# A minibinder against a bacterial Mrr domain protein

The binder covers a mostly helical surface of the target, a bacterial restriction endonuclease type IV Mrr domain-containing protein. Leucines, isoleucines, a valine and a phenylalanine form a nonpolar patch there, bordered by charged and polar side chains. The 63-residue starting design lays two helices across it.

Target sequence: MLEVDGPINKIKLVCNRFQIVERQLSKRHDNRETLKIEDEYDVQDLFHSLLKIFFNDIRPEEWTPSYAGGSSRMDFILKNEKIVVETKKTRHGLKDIRLGEELIIDIEKYKNHPDCKTLFCFVYNPDGLLDNPSAIENDLTRQEEGIDVIVLVTPK

Starting design: SKSSSSSSSSRDRDEELARLRRRAWELLEQMIEQAEKGGDPEDQEKAAKAFLKALEELEEAEQ

Structure prediction before any mutation:
Amino acid sequence: MLEVDGPINKIKLVCNRFQIVERQLSKRHDNRETLKIEDEYDVQDLFHSLLKIFFNDIRPEEWTPSYAGGSSRMDFILKNEKIVVETKKTRHGLKDIRLGEELIIDIEKYKNHPDCKTLFCFVYNPDGLLDNPSAIENDLTRQEEGIDVIVLVTPK
Amino acid sequence: SKSSSSSSSSRDRDEELARLRRRAWELLEQMIEQAEKGGDPEDQEKAAKAFLKALEELEEAEQ
């Protein structure tokens, strides 16, 4: 399981640097077109681009139970590593208890995934909306039957 | 699964992708260093543009 430890550290490195990257790419000196991170899809797009620095085969996750496939949003998978990457961005309607509830739903969804060994949940918290980010990480990061779950909130 | 010519071509592509990834990584580190040291806004912009260009080149090469 040597590769699992290596890939996770690379993903964490990107998570820990995400806010600095976002701030640097959002700056504009005289042009109106800049990176804007407003919702979790914007987080997903930038995160995906940064992960390409480290990973060859990143695909949309095509396994979705048909009853769940009504959503247009797709997670992505690091295909060789069997890691599904989930992204969230905190906002006033998504913090603390509600964030925890959504993450639990996502964990239960991927427990049934036929080929996912790890679910990595990145929570981008640029506005400091969480009372206790470390508690959310500790409560939800765990090994369960058939899946490892990692939750990382940055910044804290 | 391909001929030796294809294997050689695949190695060249793998080497090019590795080069582009290393370049993007180096420029990412430079952009972060400029930001953390509070560099001149012009230098920070240059670093950010260089990094963004390297990401675009990597994305194009993967397609």

All structures and binding effects here are computed, not measured, and may be mistaken. Every change is to the binder, and each candidate is compared with the parent sequence, the best design up to that point.

## M31V

With M31V, in the first helix, computed binding goes down sharply. Methionine lies against target V21 and Q24, whereas valine reaches only Q24. Binder L28 picks up a contact with V21, but this apparently cannot replace the longer side chain.

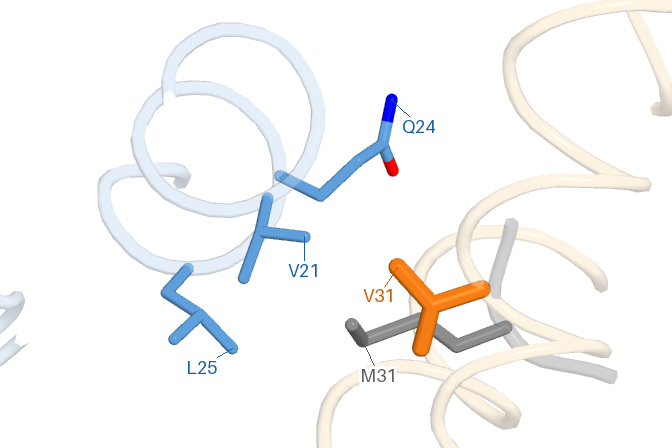
M31V beside target V21, Q24 and L25, with the old side chain gray, the new one orange and target residues blue. Dashes in these pictures mark polar contacts in a single prediction; the discussion ignores those that don't recur across predictions.

## L58T

L58T, in the second helix, is expected to hurt badly. Leucine rests on target K52 and I53, while the smaller, more polar threonine only grazes K52. Binder A24 also loses I53, so the cost probably comes from poorer coverage of that nonpolar side chain.

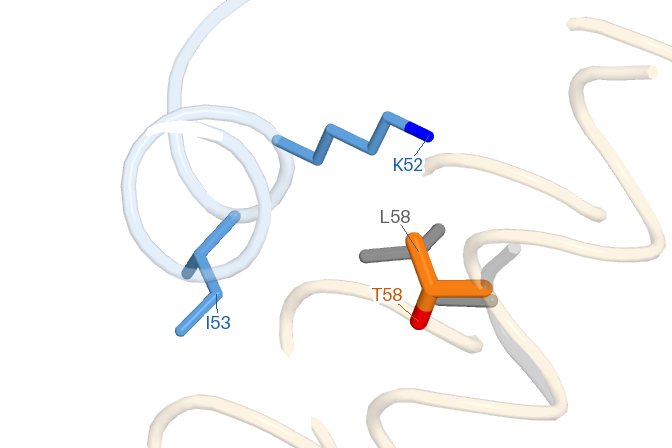
L58T with target K52 and I53.

## I32T

Computed binding falls steeply for I32T. This first-helix isoleucine touches target R17 and I20, and threonine keeps only I20. The salt bridge from binder E29 to R17 disappears too. A hydroxyl may be a poor partner for I20 and the hydrocarbon stem of R17.

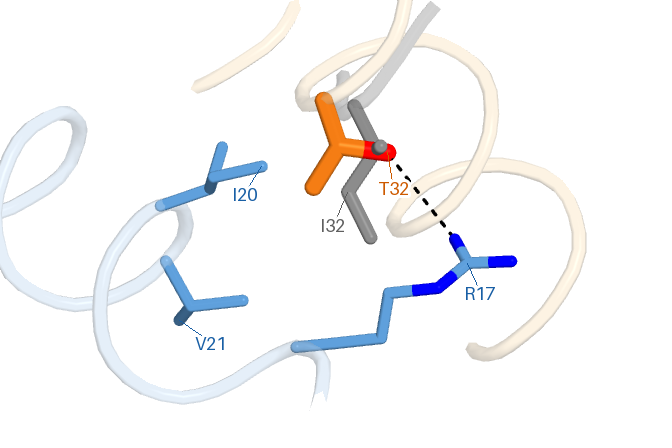
I32T with target R17, I20 and V21.

## E29P, M31K, F51Y and L58M

Together, E29P, M31K, F51Y and L58M send computed binding far down. The candidate has no reliably modelled placement, so its contacts are unknown. Proline removes the acid that pairs with target R17 and can disrupt a helix. Lysine brings charge near target V21, and tyrosine adds a hydroxyl to the ring that meets target L25, L50 and I53. No single change can be blamed.

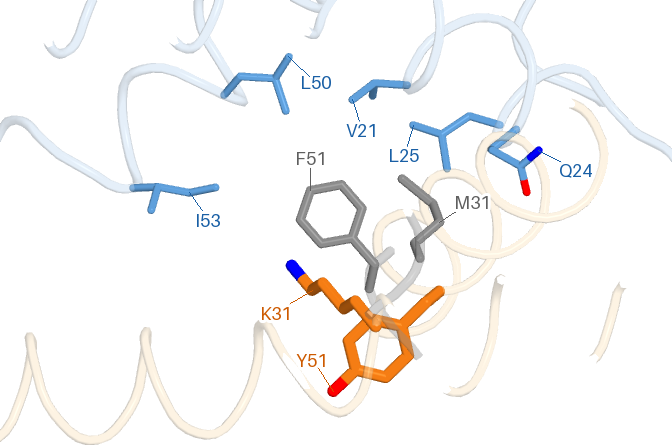
F51Y and M31K, laid onto the parent's pose, with target V21, Q24, L25, L50 and I53.

## E36A

E36A is expected to hurt a great deal. The first-helix glutamate lies against target I20, and with alanine the binder's position becomes uncertain. The longer side chain may shelter the edge of the patch, though one contact hardly explains so large an effect.

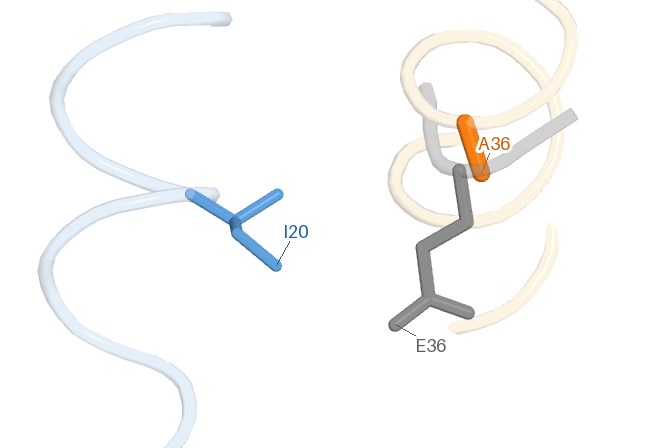
E36A with target I20.

## L58R

For L58R, computed binding drops a long way. Arginine stays against target K52 and forms a hydrogen bond to its backbone, but gives up leucine's contact with I53. The new bond seems a poor trade, especially with a positive charge placed beside a lysine.

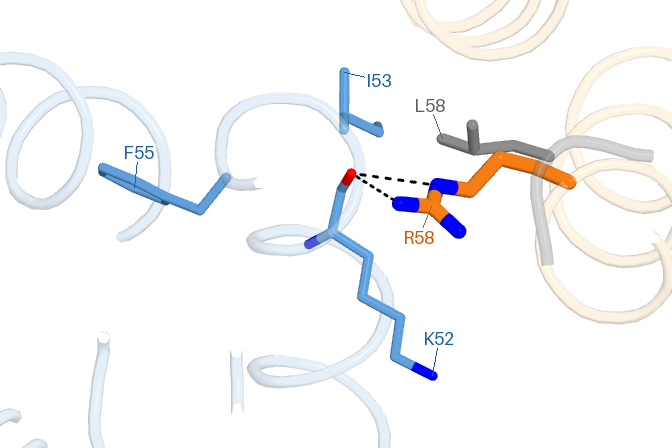
L58R with target K52, I53 and F55.

## R21S

R21S brings a large fall in computed binding. From the first helix, arginine touches target I53 and N56 and forms hydrogen bonds to N56 and the K52 backbone. Serine merely brushes K52 and I53, and is probably too short to make those bonds.

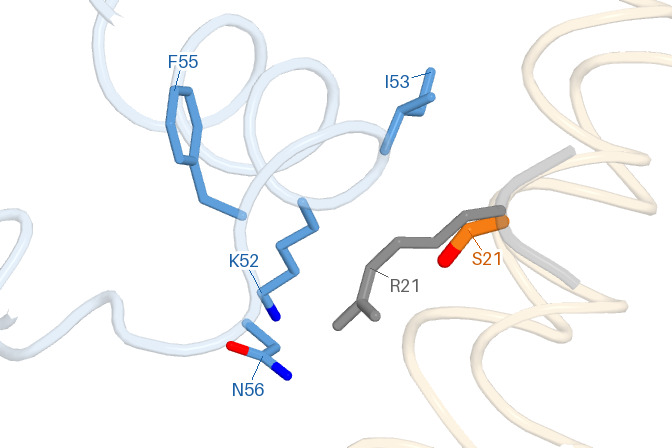
R21S with target K52, I53, F55 and N56.

## R21Y

R21Y is expected to hurt severely. The model cannot settle on a binding arrangement. Tyrosine has bulk, but its rigid, uncharged ring may be unable to reproduce arginine's hydrogen bonds around target K52 and N56.

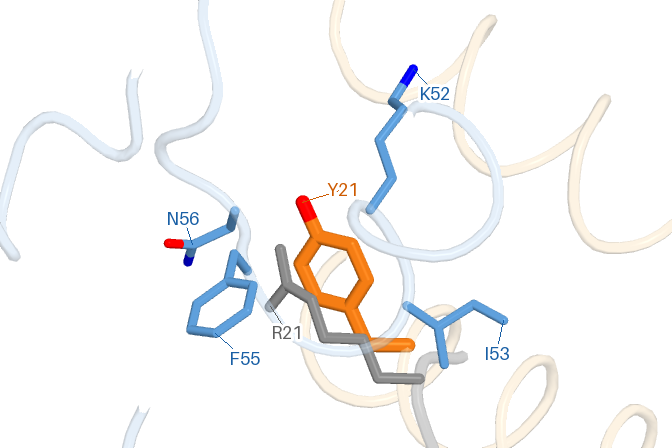
R21Y with target K52, I53, F55 and N56.

## L58W

Computed binding goes down heavily with L58W. Tryptophan loses target K52 and scarcely meets I53, and the binder shifts. Binder R21 loses its bond to the K52 backbone, A24 leaves target I53, and W25 leaves target L13. The ring appears too bulky for the space leucine fills.

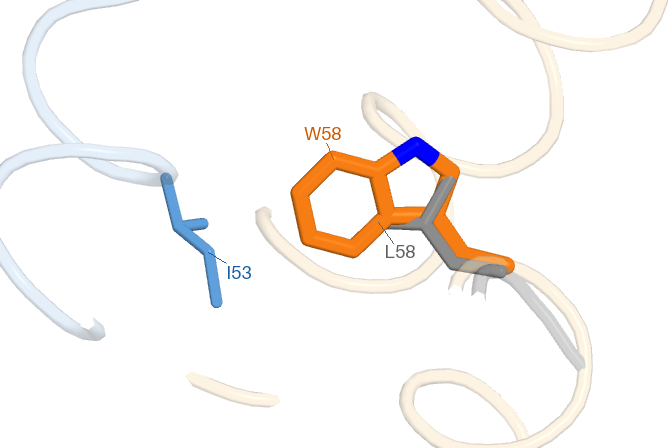
L58W with target I53, the old binder laid onto the new pose.

## L55Y

L55Y, in the second helix, is expected to hurt, though less severely than the preceding changes. Tyrosine keeps leucine's contact with target I53, touches S49 and forms a hydrogen bond to its backbone. Binder L28 and I32 also gain target V21. However, binder F51 loses target L25 and L50, and L58 loses target K52, suggesting that the local gain costs better packing nearby.

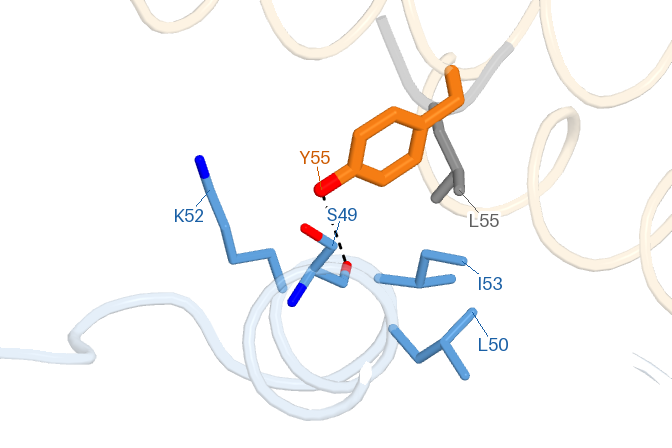
L55Y with target S49, L50, K52 and I53.

## E29I

With E29I, computed binding is much lower. Isoleucine cannot make this first-helix glutamate's salt bridge to target R17, and no dependable complex emerges. The charge pair may help hold the binder in place.

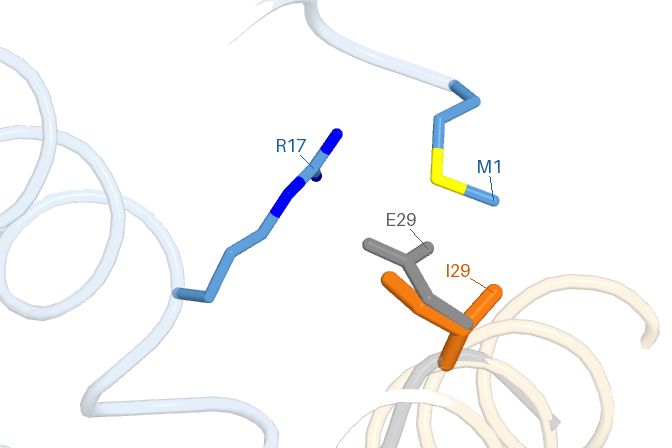
E29I with target M1 and R17.

## A35V, L55Y, L58H and E62K

The combination of A35V, L55Y, L58H and E62K is expected to hurt greatly. Its docking is unresolved. Valine adds bulk beside target Q24, histidine puts a polar ring near target I53, and lysine brings like charge near target K52. L55Y is already unfavorable alone, and the shares of the others cannot be separated.

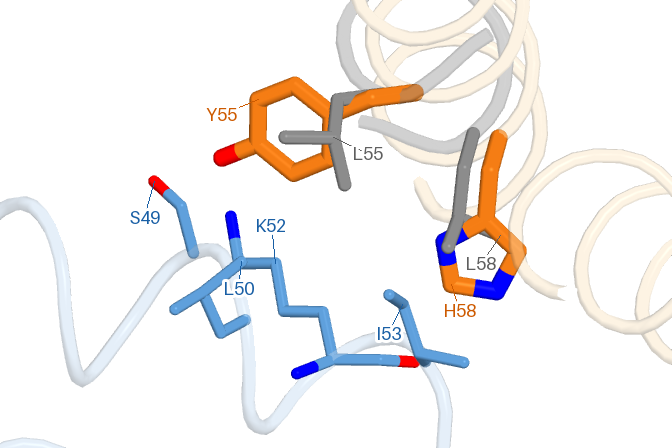
L55Y and L58H, laid onto the parent's pose, with target S49, L50, K52 and I53.

## L28V, M31F, L55Y and E62Q

Computed binding plunges when L28V, M31F, L55Y and E62Q are combined. Again there is no trustworthy placement. In the parent sequence, L28 only skims target V21 and I53, and E62 skims target K52 and F55. A rigid ring replacing the flexible M31 could crowd target V21 and Q24, but this candidate cannot isolate that effect.

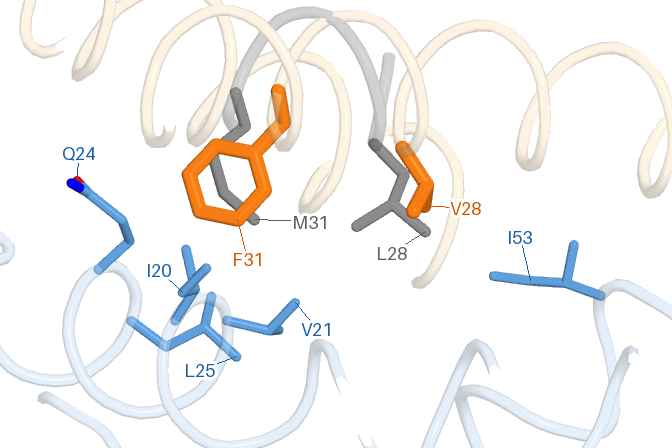
M31F and L28V with target I20, V21, Q24, L25 and I53.

## E29R

E29R is expected to do substantial harm. It replaces the salt bridge partner of target R17 with another positive charge, and the binding geometry is left uncertain. Together with E29I, this points to a preference for an acid here.

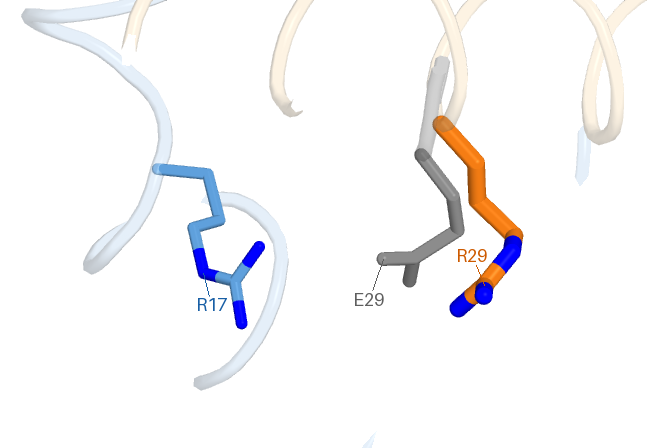
E29R with target R17.

## W25F

With W25F, computed binding goes up. Tryptophan in the first helix contacts target L13, I53 and F54, and phenylalanine keeps the latter two. The smaller, wholly nonpolar ring may sit more comfortably, although the contacts alone do not explain the gain. This candidate becomes the parent sequence.

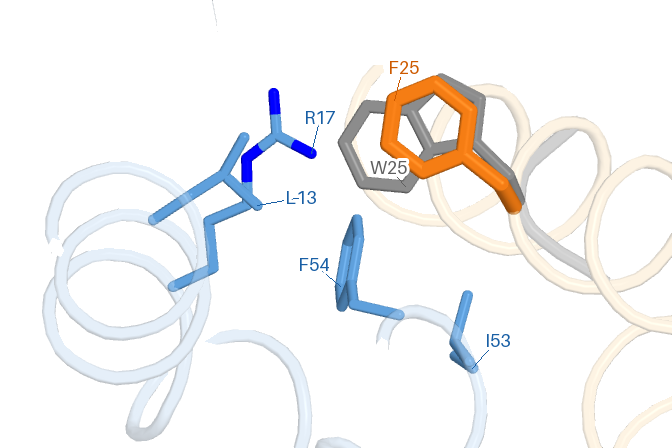
W25F with target L13, R17, I53 and F54.

## S8M, R21K, K46R and E62M

Added to W25F, the set of S8M, R21K, K46R and E62M is expected to help. Lysine 21 keeps target I53 and the hydrogen bond to N56, and bonds to the backbone of F55 in place of K52. In the parent sequence, E62 forms a salt bridge with target K52. Methionine gives that up but lies against K52 and N56, while binder E59 now pairs with K52.

Binder A48 also gains target Q24, and binder L52 loses target L25. Positions 8, in a loop, and 46, in the second helix, have no lasting target contact before or after. The gain cannot be assigned to any one change, and all four carry forward into the new parent sequence.

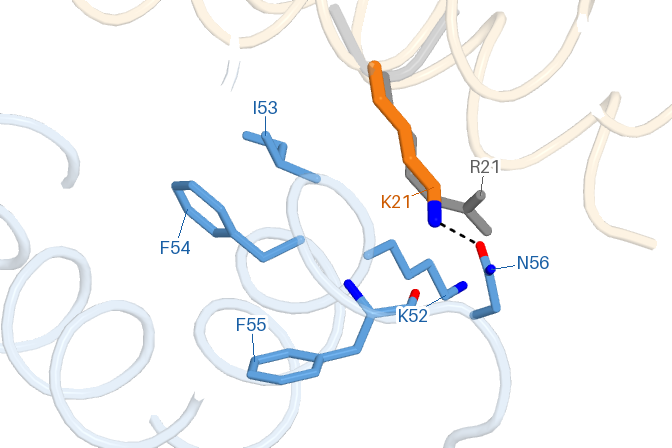
R21K with target K52, I53, F54, F55 and N56.

## I32V

I32V leaves computed binding about the same. Valine retains both target R17 and I20. Since it is close to threonine in size, the earlier loss with I32T probably reflects polarity, although the two have different parents. The change is not kept.

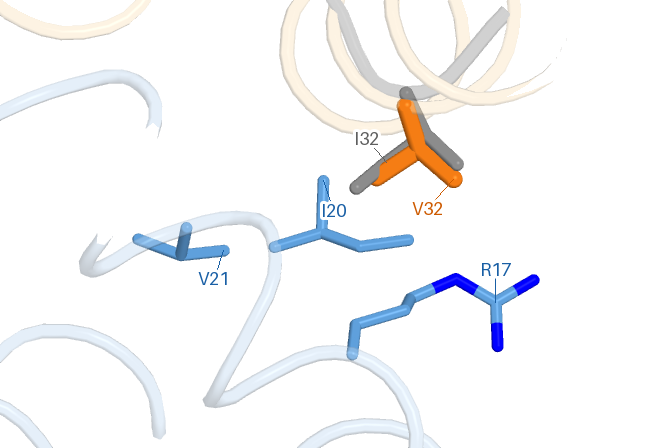
I32V with target R17, I20 and V21.

## A48S

A48S is expected to make little difference. Alanine in the second helix touches target Q24, while serine only brushes Q24 and L25, so that contact seems to matter little. The parent sequence stays as it is.

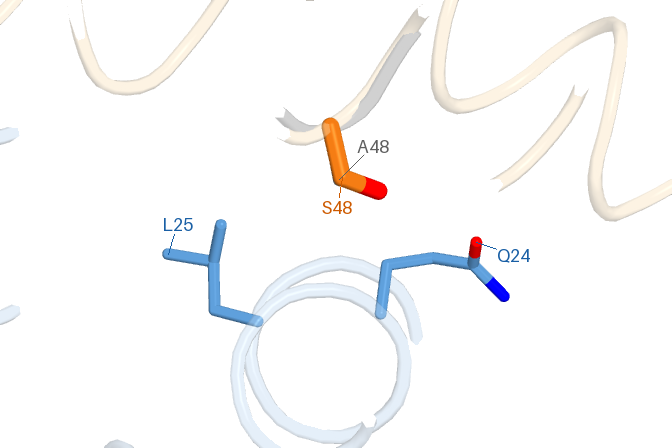
A48S with target Q24 and L25.

## The resulting design

The best design overall carries S8M, R21K, W25F, K46R and E62M. Its computed binding is above that of the start, and its interface is confidently modelled. In this model, binder F25 reaches target L2 and L13 as well as I53 and F54.

Final design: SKSSSSSMSSRDRDEELARLKRRAFELLEQMIEQAEKGGDPEDQERAAKAFLKALEELEEAMQ

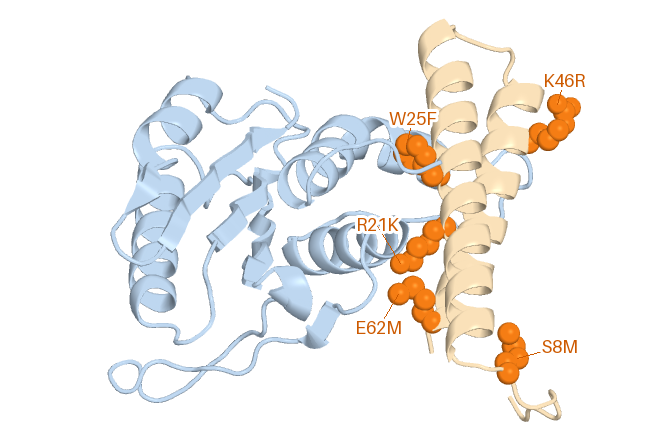
The whole final complex, with the target pale blue, the binder pale orange and side chains that differ from the start as orange spheres.

## What this target wants from a binder

The predictions favor close nonpolar packing around target I53, supplied by binder A24, F25, F51, L55 and L58. Phenylalanine is preferred to tryptophan at 25, and leucine to tyrosine at 55. At 58, leucine outperforms smaller, charged and bulkier replacements. Along target R17, I20, V21 and Q24, they favor methionine at binder position 31, isoleucine or valine at 32, and glutamate over alanine at 36.

At the rim, they favor a long, basic hydrogen bond donor at binder position 21, facing target N56, and glutamate at 29, even though its salt bridge to R17 is not evident in the final model. Binder Q44 bonds to target Q24 and K27, and E59 pairs with target K52, though neither is varied here. Position 48 tolerates alanine or serine.

The predictions argue against shortening M31, making position 32 polar, removing the acid at 29, placing serine or tyrosine at 21, and gaining a hydrogen bond at the expense of nonpolar packing.